Student: The target is the toxin component of a bacterial toxin-antitoxin system, with this sequence: MEIHWSDEKNDLLKQKFGFGFERIVIALSEGMLLDDRRHVNIERYAHQRQLVVEIEGYAFIVPYVETERGVFLKTFFPSRKAVRSREQEQTWQ

The starting design is an 85-residue minibinder: MFRRFRALQRRLFEELIKRSNDSEAIKKFATAFANTAARARREGLSDEERISDFQNEVRRLARENPSDDFKLIEKIALEVARELQ

Folding the sequences together gives this model.
Amino acid sequence: MEIHWSDEKNDLLKQKFGFGFERIVIALSEGMLLDDRRHVNIERYAHQRQLVVEIEGYAFIVPYVETERGVFLKTFFPSRKAVRSREQEQTWQ
Amino acid sequence: MFRRFRALQRRLFEELIKRSNDSEAIKKFATAFANTAARARREGLSDEERISDFQNEVRRLARENPSDDFKLIEKIALEVARELQ
């Protein structure tokens, strides 16, 4: 599986949030994936999916598309929802 | 040990991001990082096996991408791995 993203978008996300897609990959490798779902507007975005990942107690939504060899991460933005305790994140692996 | 292993992986990735200006090197490492995590889950690897698998993958990347960035990544991985002991 290959993971790709736009470098220009990543620079913008770093300016806005202080981190980019690299931090999303770290969260995924740490088992902090809360959800992987279809886009809510499937008629307009039928080929898009969303990851929901936890970073330092906060949920982030990560729209992405599947590619022939992996995934392309489009962007991310925070969810307002509180997330579970950090102690529990270790038991999922 | 598993929490310390994840801390090692995270520190290595953060050092790569900090020191490298090569976005393709970062994406290759991200790919390898995700693939080793997925393999460990799929195969039920022990903590020692996960650490060895990750170290082997870092060495493979450094061998296949003979750049100063990947040589540095390999060196940092060895230094941080010794801190886990």

Where do they meet?

Tutor: The binder's first two helices lie against the target's N-terminal stretch, Met1 to Asp7, and its helix from Glu22 to Glu30. That site mixes hydrophobic side chains, charges and exposed backbone. All structures and outcomes here come from computation, and none from experiment. Each variant is compared with the baseline, the best design so far.

Student: What does A30G do? The binder's Ala30, in helix 2, rests on the target's Trp5 and Val25.

Tutor: It is predicted to stabilize the complex and becomes the baseline. Glycine only grazes Val25, and the binder's Arg6 stops packing on the target's Glu30, but the backbone of binder Ala34 gains a hydrogen bond to target Ser29. Losing the methyl may let the helix settle closer.

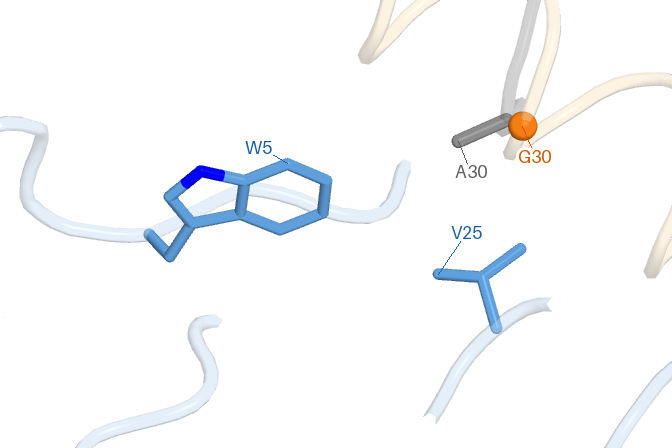
A30G beside the target's Trp5 and Val25, with the old side chain gray, the new one orange and target residues blue. These views use one predicted model apiece and draw its polar contacts as dashes; only those that persist from model to model count as bonds in the text.

Student: And R10Y, S23H, N35I and A38I together?

Tutor: Arg10, in helix 1, forms a salt bridge with the target's Glu30 and lies on its Ile26, near its like-charged Arg23. Ser23 hydrogen-bonds to target Asp7, Asn35 bonds to the target's Met1 backbone, and Ala38 brushes its Trp92. The variant is predicted to bind far more weakly, with no reliable placement. Losing three polar links at once could explain that.

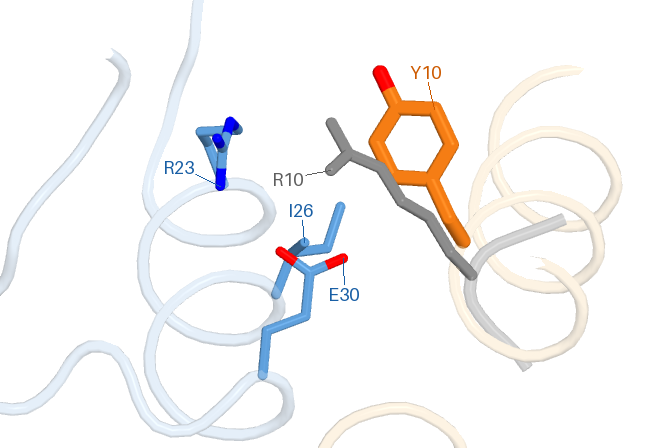
R10Y overlaid on the baseline pose, near target Arg23, Ile26 and Glu30.

Student: What about R10I, E14Y, A37M and R41E?

Tutor: Besides Arg10, these replace Glu14, which skims the target's Ile26, Ala37, which sits on its Ser29, and Arg41, which grazes its Gly31 and Gln90. The set is predicted to be very harmful, leaving the pose uncertain. Removing two positive charges may suit this acidic target helix poorly.

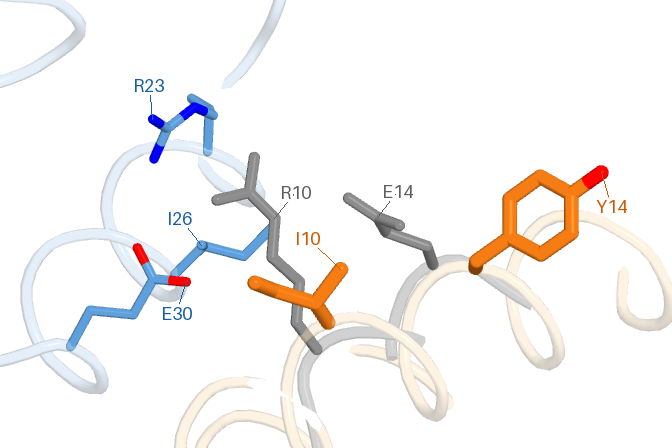
R10I and E14Y overlaid on the baseline pose, with target Arg23, Ile26 and Glu30.

Student: How do I17R and K27Y fare?

Tutor: Ile17 lies against the target's Glu22. Lys27 packs on target Trp5, hydrogen-bonds to its backbone and pairs with target Asp7. The swaps are predicted to destabilize the complex greatly, and no clear pose emerges. Tyrosine cannot keep the salt bridge, though either swap could be responsible.

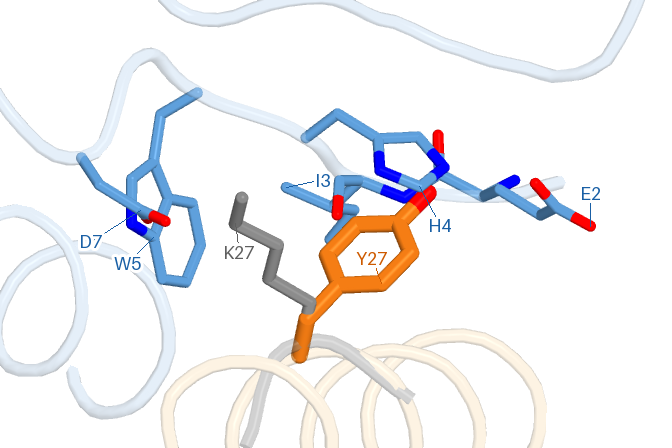
K27Y overlaid on the baseline pose, beside target residues including Trp5 and Asp7.

Student: Suppose we combine I17N, K27V, N35V and A38Y.

Tutor: The old residues touch the target's Glu22, Trp5 and Asp7, Met1 and, faintly, Trp92. Predicted binding is much weaker, without a dependable pose. Neither valine can hydrogen-bond through its side chain, which plausibly contributes.

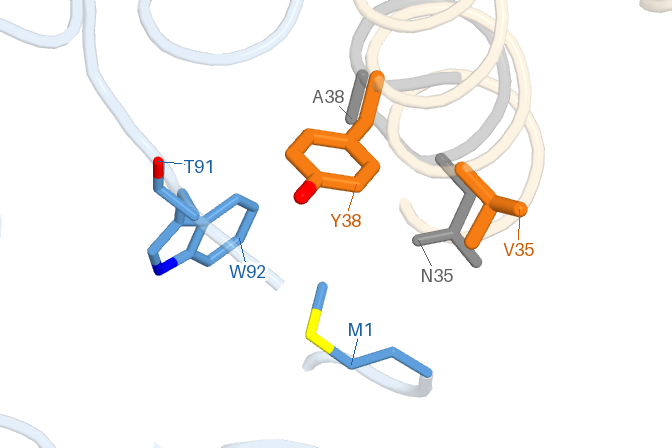
A38Y and N35V overlaid on the baseline pose, near target Met1, Thr91 and Trp92.

Student: What happens with R6K and F13Y, both in helix 1?

Tutor: Arg6 now has no lasting contact, while Phe13 covers the target's Glu22, Val25 and Ile26. This variant is predicted to bind more tightly, so both swaps carry forward. Tyr13 keeps those partners, and Lys6 just reaches target Glu30. A hydroxyl may suit the patch's polar rim, but the credit can't be divided.

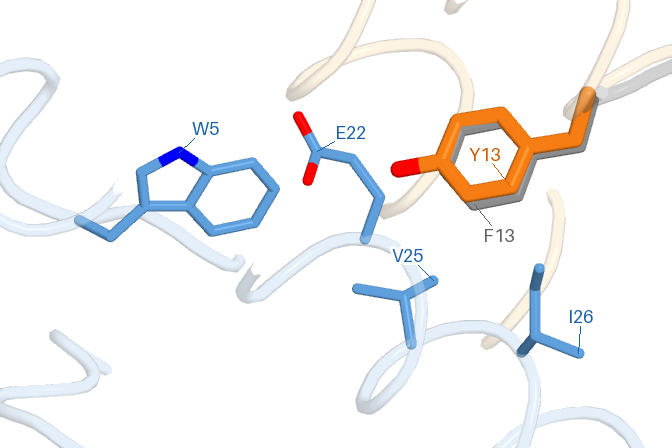
F13Y with the target's Trp5, Glu22, Val25 and Ile26.

Student: And R10W alone, replacing the arginine on the target's Ile26 and Glu30?

Tutor: It is predicted to be very harmful, with no trustworthy pose. Tryptophan offers plenty of packing surface, but apparently that can't replace the salt bridge.

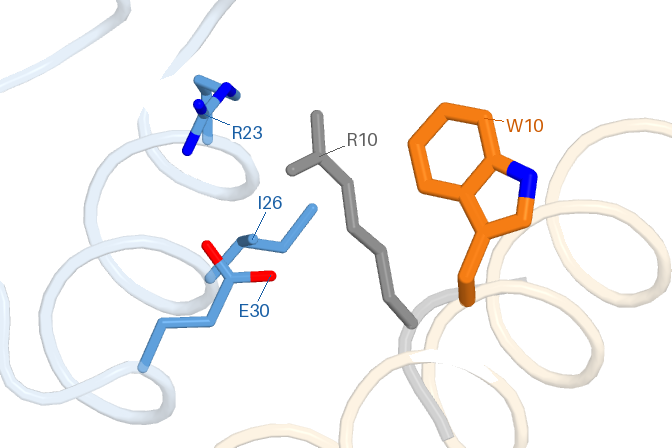
R10W overlaid on the baseline pose, facing target Arg23, Ile26 and Glu30.

Student: How about R10Y, K27R, F33V and A37E?

Tutor: Arg10 and Lys27 hold the salt bridges, Phe33 packs on the target's Ile26 and Ser29, and Ala37 also meets Ser29. The complex is predicted to be greatly destabilized, its arrangement unclear. Losing Arg10 might suffice, so we learn little about the other swaps.

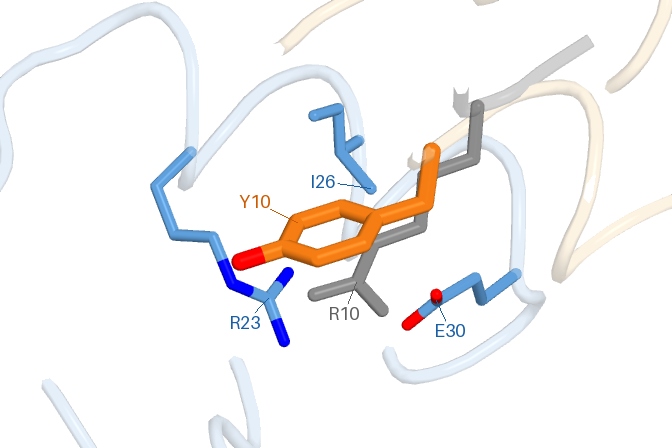
R10Y with the target's Arg23, Ile26 and Glu30.

Student: What does R10K do to the pairing with the target's Glu30?

Tutor: The variant is predicted to bind far more weakly and finds no convincing pose. Charge alone therefore seems insufficient. Arginine's longer reach and flat guanidinium group, which donates several hydrogen bonds, may let it engage Glu30 while lying across the target's Ile26.

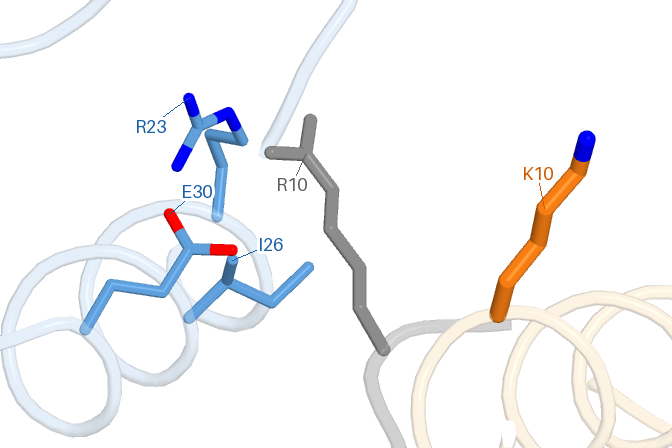
R10K overlaid on the baseline pose, by target Arg23, Ile26 and Glu30.

Student: What of R10F, S23E, F33M and A34M?

Tutor: Beyond Arg10, these alter Ser23, bonded to the target's Asp7, and Phe33 and Ala34, which both meet its Ser29. The combination is predicted to be very harmful, and its placement is unresolved. Arg10 is gone again, and Glu23 might also repel Asp7.

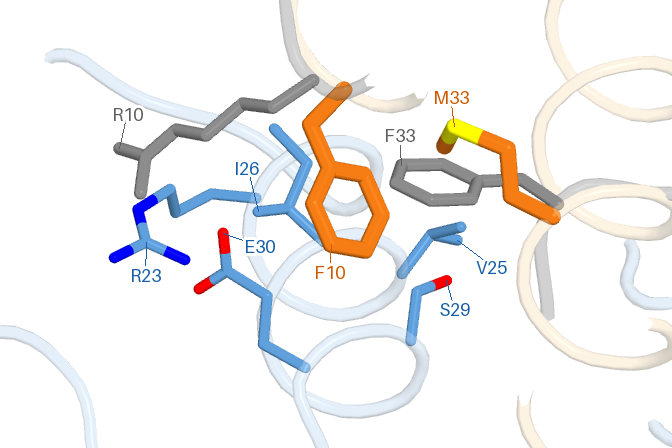
R10F and F33M overlaid on the baseline pose, along target Arg23, Val25, Ile26, Ser29 and Glu30.

Student: And A34V by itself? Ala34 has that backbone bond to the target's Ser29.

Tutor: It is predicted to be harmless but no real gain, so the baseline stays. Valine packs against the target's Ile3, Leu28 and Ser29, while the binder's Arg41 loses a hydrogen bond to the Leu28 backbone. The changes may cancel.

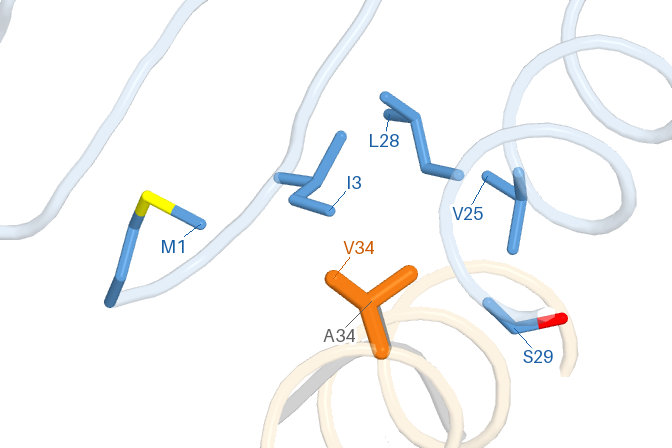
A34V among the target's Met1, Ile3, Val25, Leu28 and Ser29.

Student: What about L16A and E43L? Neither old residue keeps steady contact with the target.

Tutor: They are predicted to destabilize the complex severely, leaving no reliable pose. Contacts don't explain this, though Leu16 might support the binder's own fold.

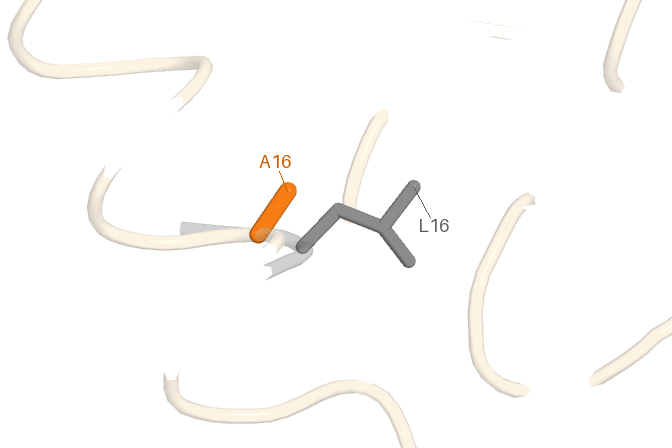
L16A, with no target residue near enough to draw.

Student: How does E24P fare? The binder's Glu24 sits near the like-charged Asp7 of the target.

Tutor: Predicted binding is far weaker, and the pose is uncertain. Any relief from repulsion may be outweighed by proline reshaping the start of helix 2.

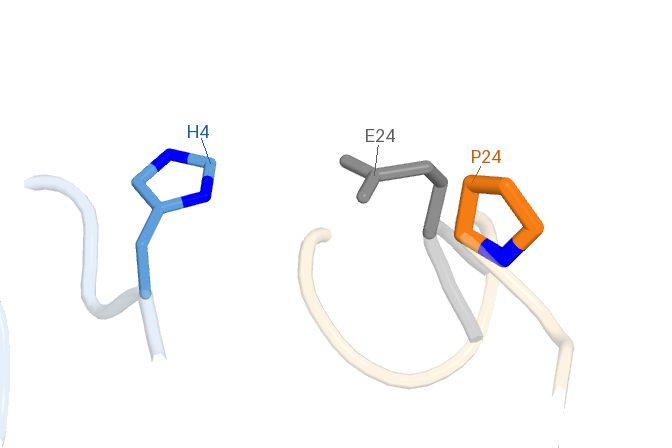
E24P overlaid on the baseline pose, near target His4.

Student: And I26T with A34L?

Tutor: The binder's Ile26 packs on the target's Glu22, and Ala34 bonds to its Ser29. The pair is predicted to be very harmful, with no settled pose. Threonine offers less hydrophobic surface, and leucine may crowd a space that accepts valine.

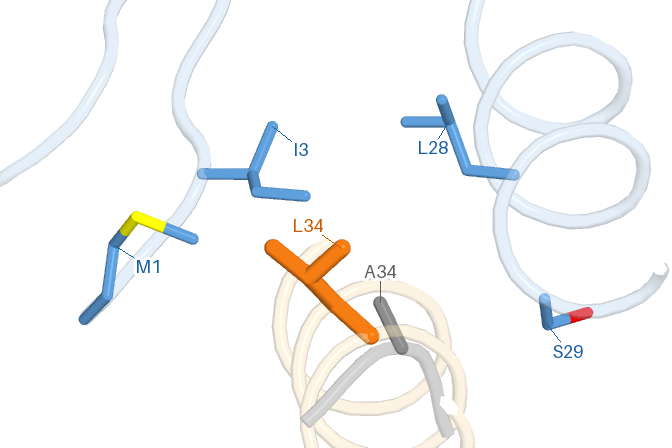
A34L beside the target's Met1, Ile3, Leu28 and Ser29.

Student: What does K27P do, replacing the lysine on the target's Trp5 and Asp7?

Tutor: It is predicted to destabilize the complex greatly, and no credible pose remains. Proline can't make lysine's polar links and may bend the helix, so the two effects are confounded.

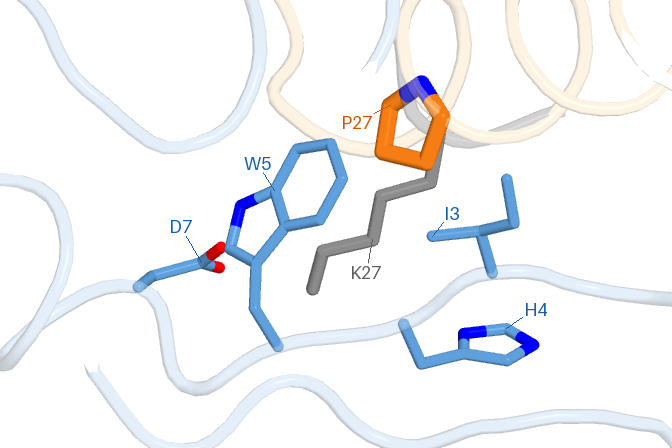
K27P overlaid on the baseline pose, with target Ile3, His4, Trp5 and Asp7.

Student: What about A34V, A38N, Q55L and I73M?

Tutor: Ala34 has its bond to target Ser29, while Ala38, Gln55 in helix 3 and Ile73 in helix 4 have no regular partners on the target. This variant is predicted to bind more tightly and becomes the baseline. Val34 packs on the target's Ile3, Val25 and Leu28. Asn38 hydrogen-bonds to its Trp92 backbone and lies against its Gln93. Leu55 and Met73 still make no steady contact. Since A34V alone is neutral, the gain probably needs another swap, perhaps A38N.

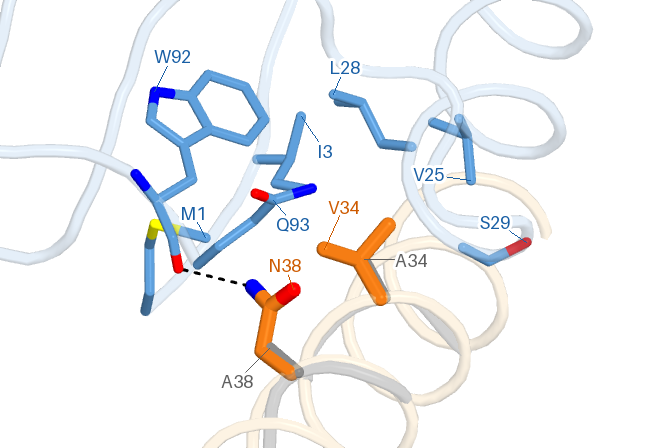
A34V and A38N with target residues including Ile3, Val25, Leu28, Trp92 and Gln93.

Student: And R10S, I17A, E24G and R41K?

Tutor: Arg10 holds the target's Glu30, Ile17 touches its Glu22, Glu24 neighbors its Asp7, and Arg41 now bonds to its Leu28 and Ser29 backbone. The set is predicted to bind far more weakly. The binder shifts, Ser10, Ala17 and Gly24 have no stable contacts, and Lys41 merely skims target Glu89 to Thr91. The binder's Ile26 gains packing on target Trp5, apparently too little to offset the lost anchors.

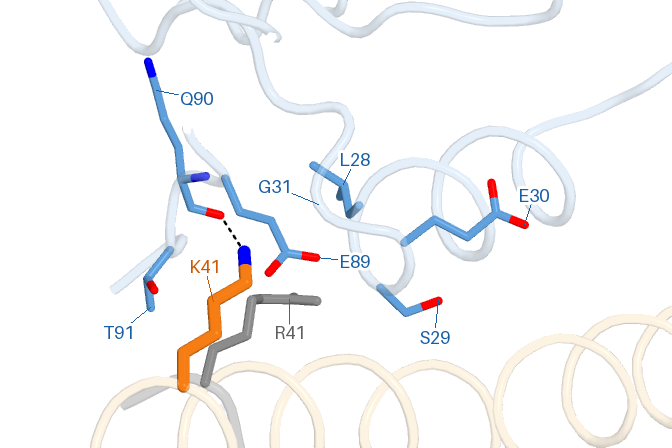
R41K near the target's Leu28 to Gly31 and Glu89 to Thr91.

Student: What does F33V do alone? Phe33 currently rests on the target's Ser29.

Tutor: It is predicted to be helpful and is kept. Valine only lightly touches target Val25 and Ser29, but the binder's Lys6 now packs on target Glu30 and hydrogen-bonds to its backbone. Removing the ring may allow a closer fit. Its earlier pairing with R10Y and other swaps evidently says little about its own effect.

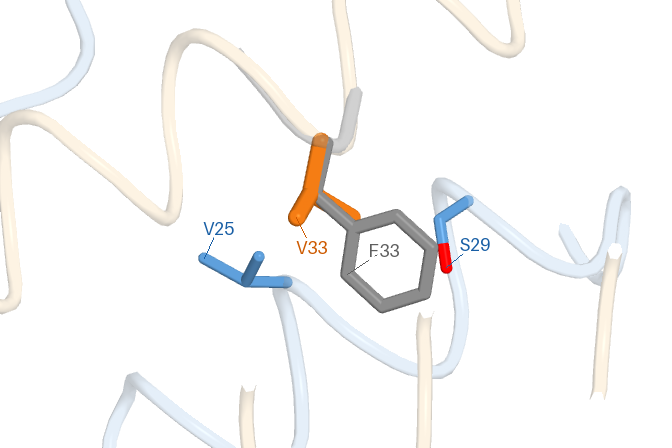
F33V beside the target's Val25 and Ser29.

Student: And Y13H with R41Y?

Tutor: Tyr13 covers the target's Glu22, Val25 and Ile26, and Arg41 bonds to its Leu28 and Ser29 backbone. The swaps are predicted to destabilize the complex greatly. His13 keeps Val25 and Ile26 but loses Glu22, and Tyr41 trades the hydrogen bonds for packing on target Thr91. Either loss could matter.

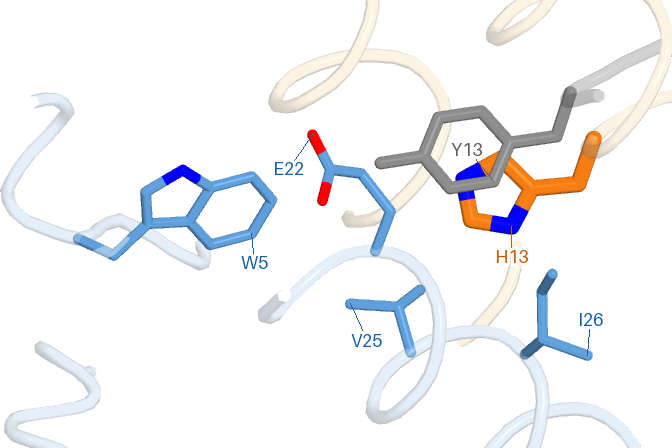
Y13H with the target's Trp5, Glu22, Val25 and Ile26.

Student: Which design comes out best?

Tutor: The one carrying R6K, F13Y, A30G, F33V, A34V, A38N, Q55L and I73M. It has a confidently modelled interface and is predicted to bind far more tightly than the start. Its sequence is: MFRRFKALQRRLYEELIKRSNDSEAIKKFGTAVVNTANRARREGLSDEERISDFLNEVRRLARENPSDDFKLMEKIALEVARELQ

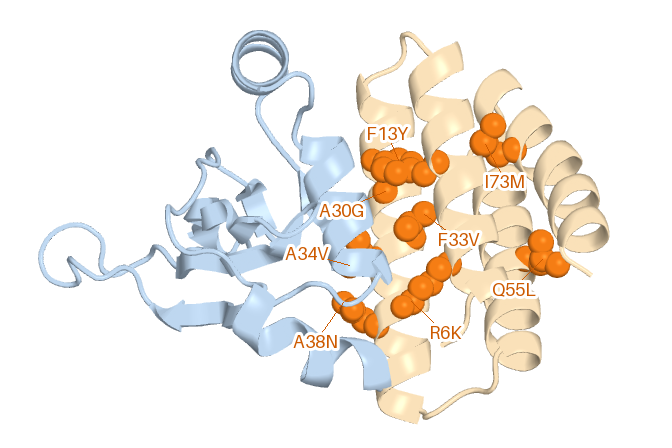
The whole final complex, with the target pale blue, the binder pale orange and side chains that differ from the start as orange spheres.

Student: So what does this target want from a binder?

Tutor: The predictions favor arginine specifically at binder position 10, facing the target's Glu30, and Lys27 against its Trp5 and Asp7. They favor a large aromatic ring at 13 over the target's Val25 and Ile26, with Ile17 and the binder's Ile26 against target Glu22. Binder Lys6, Thr31, Asn35 and Arg41 supply hydrogen bonds to the target's backbone, and Ser23 one to its Asp7, though none is tested alone. Asn38's contacts don't persist in the final model, so its role is uncertain.

Along the middle of helix 2, the predictions favor modest size: glycine at 30, valine at 33, and alanine or valine at 34. They argue against replacing Arg10, even with lysine, and against proline at 24 or 27. More tentatively, they disfavor trading polar anchors for hydrophobic bulk, or assuming that residues away from the interface are free to change.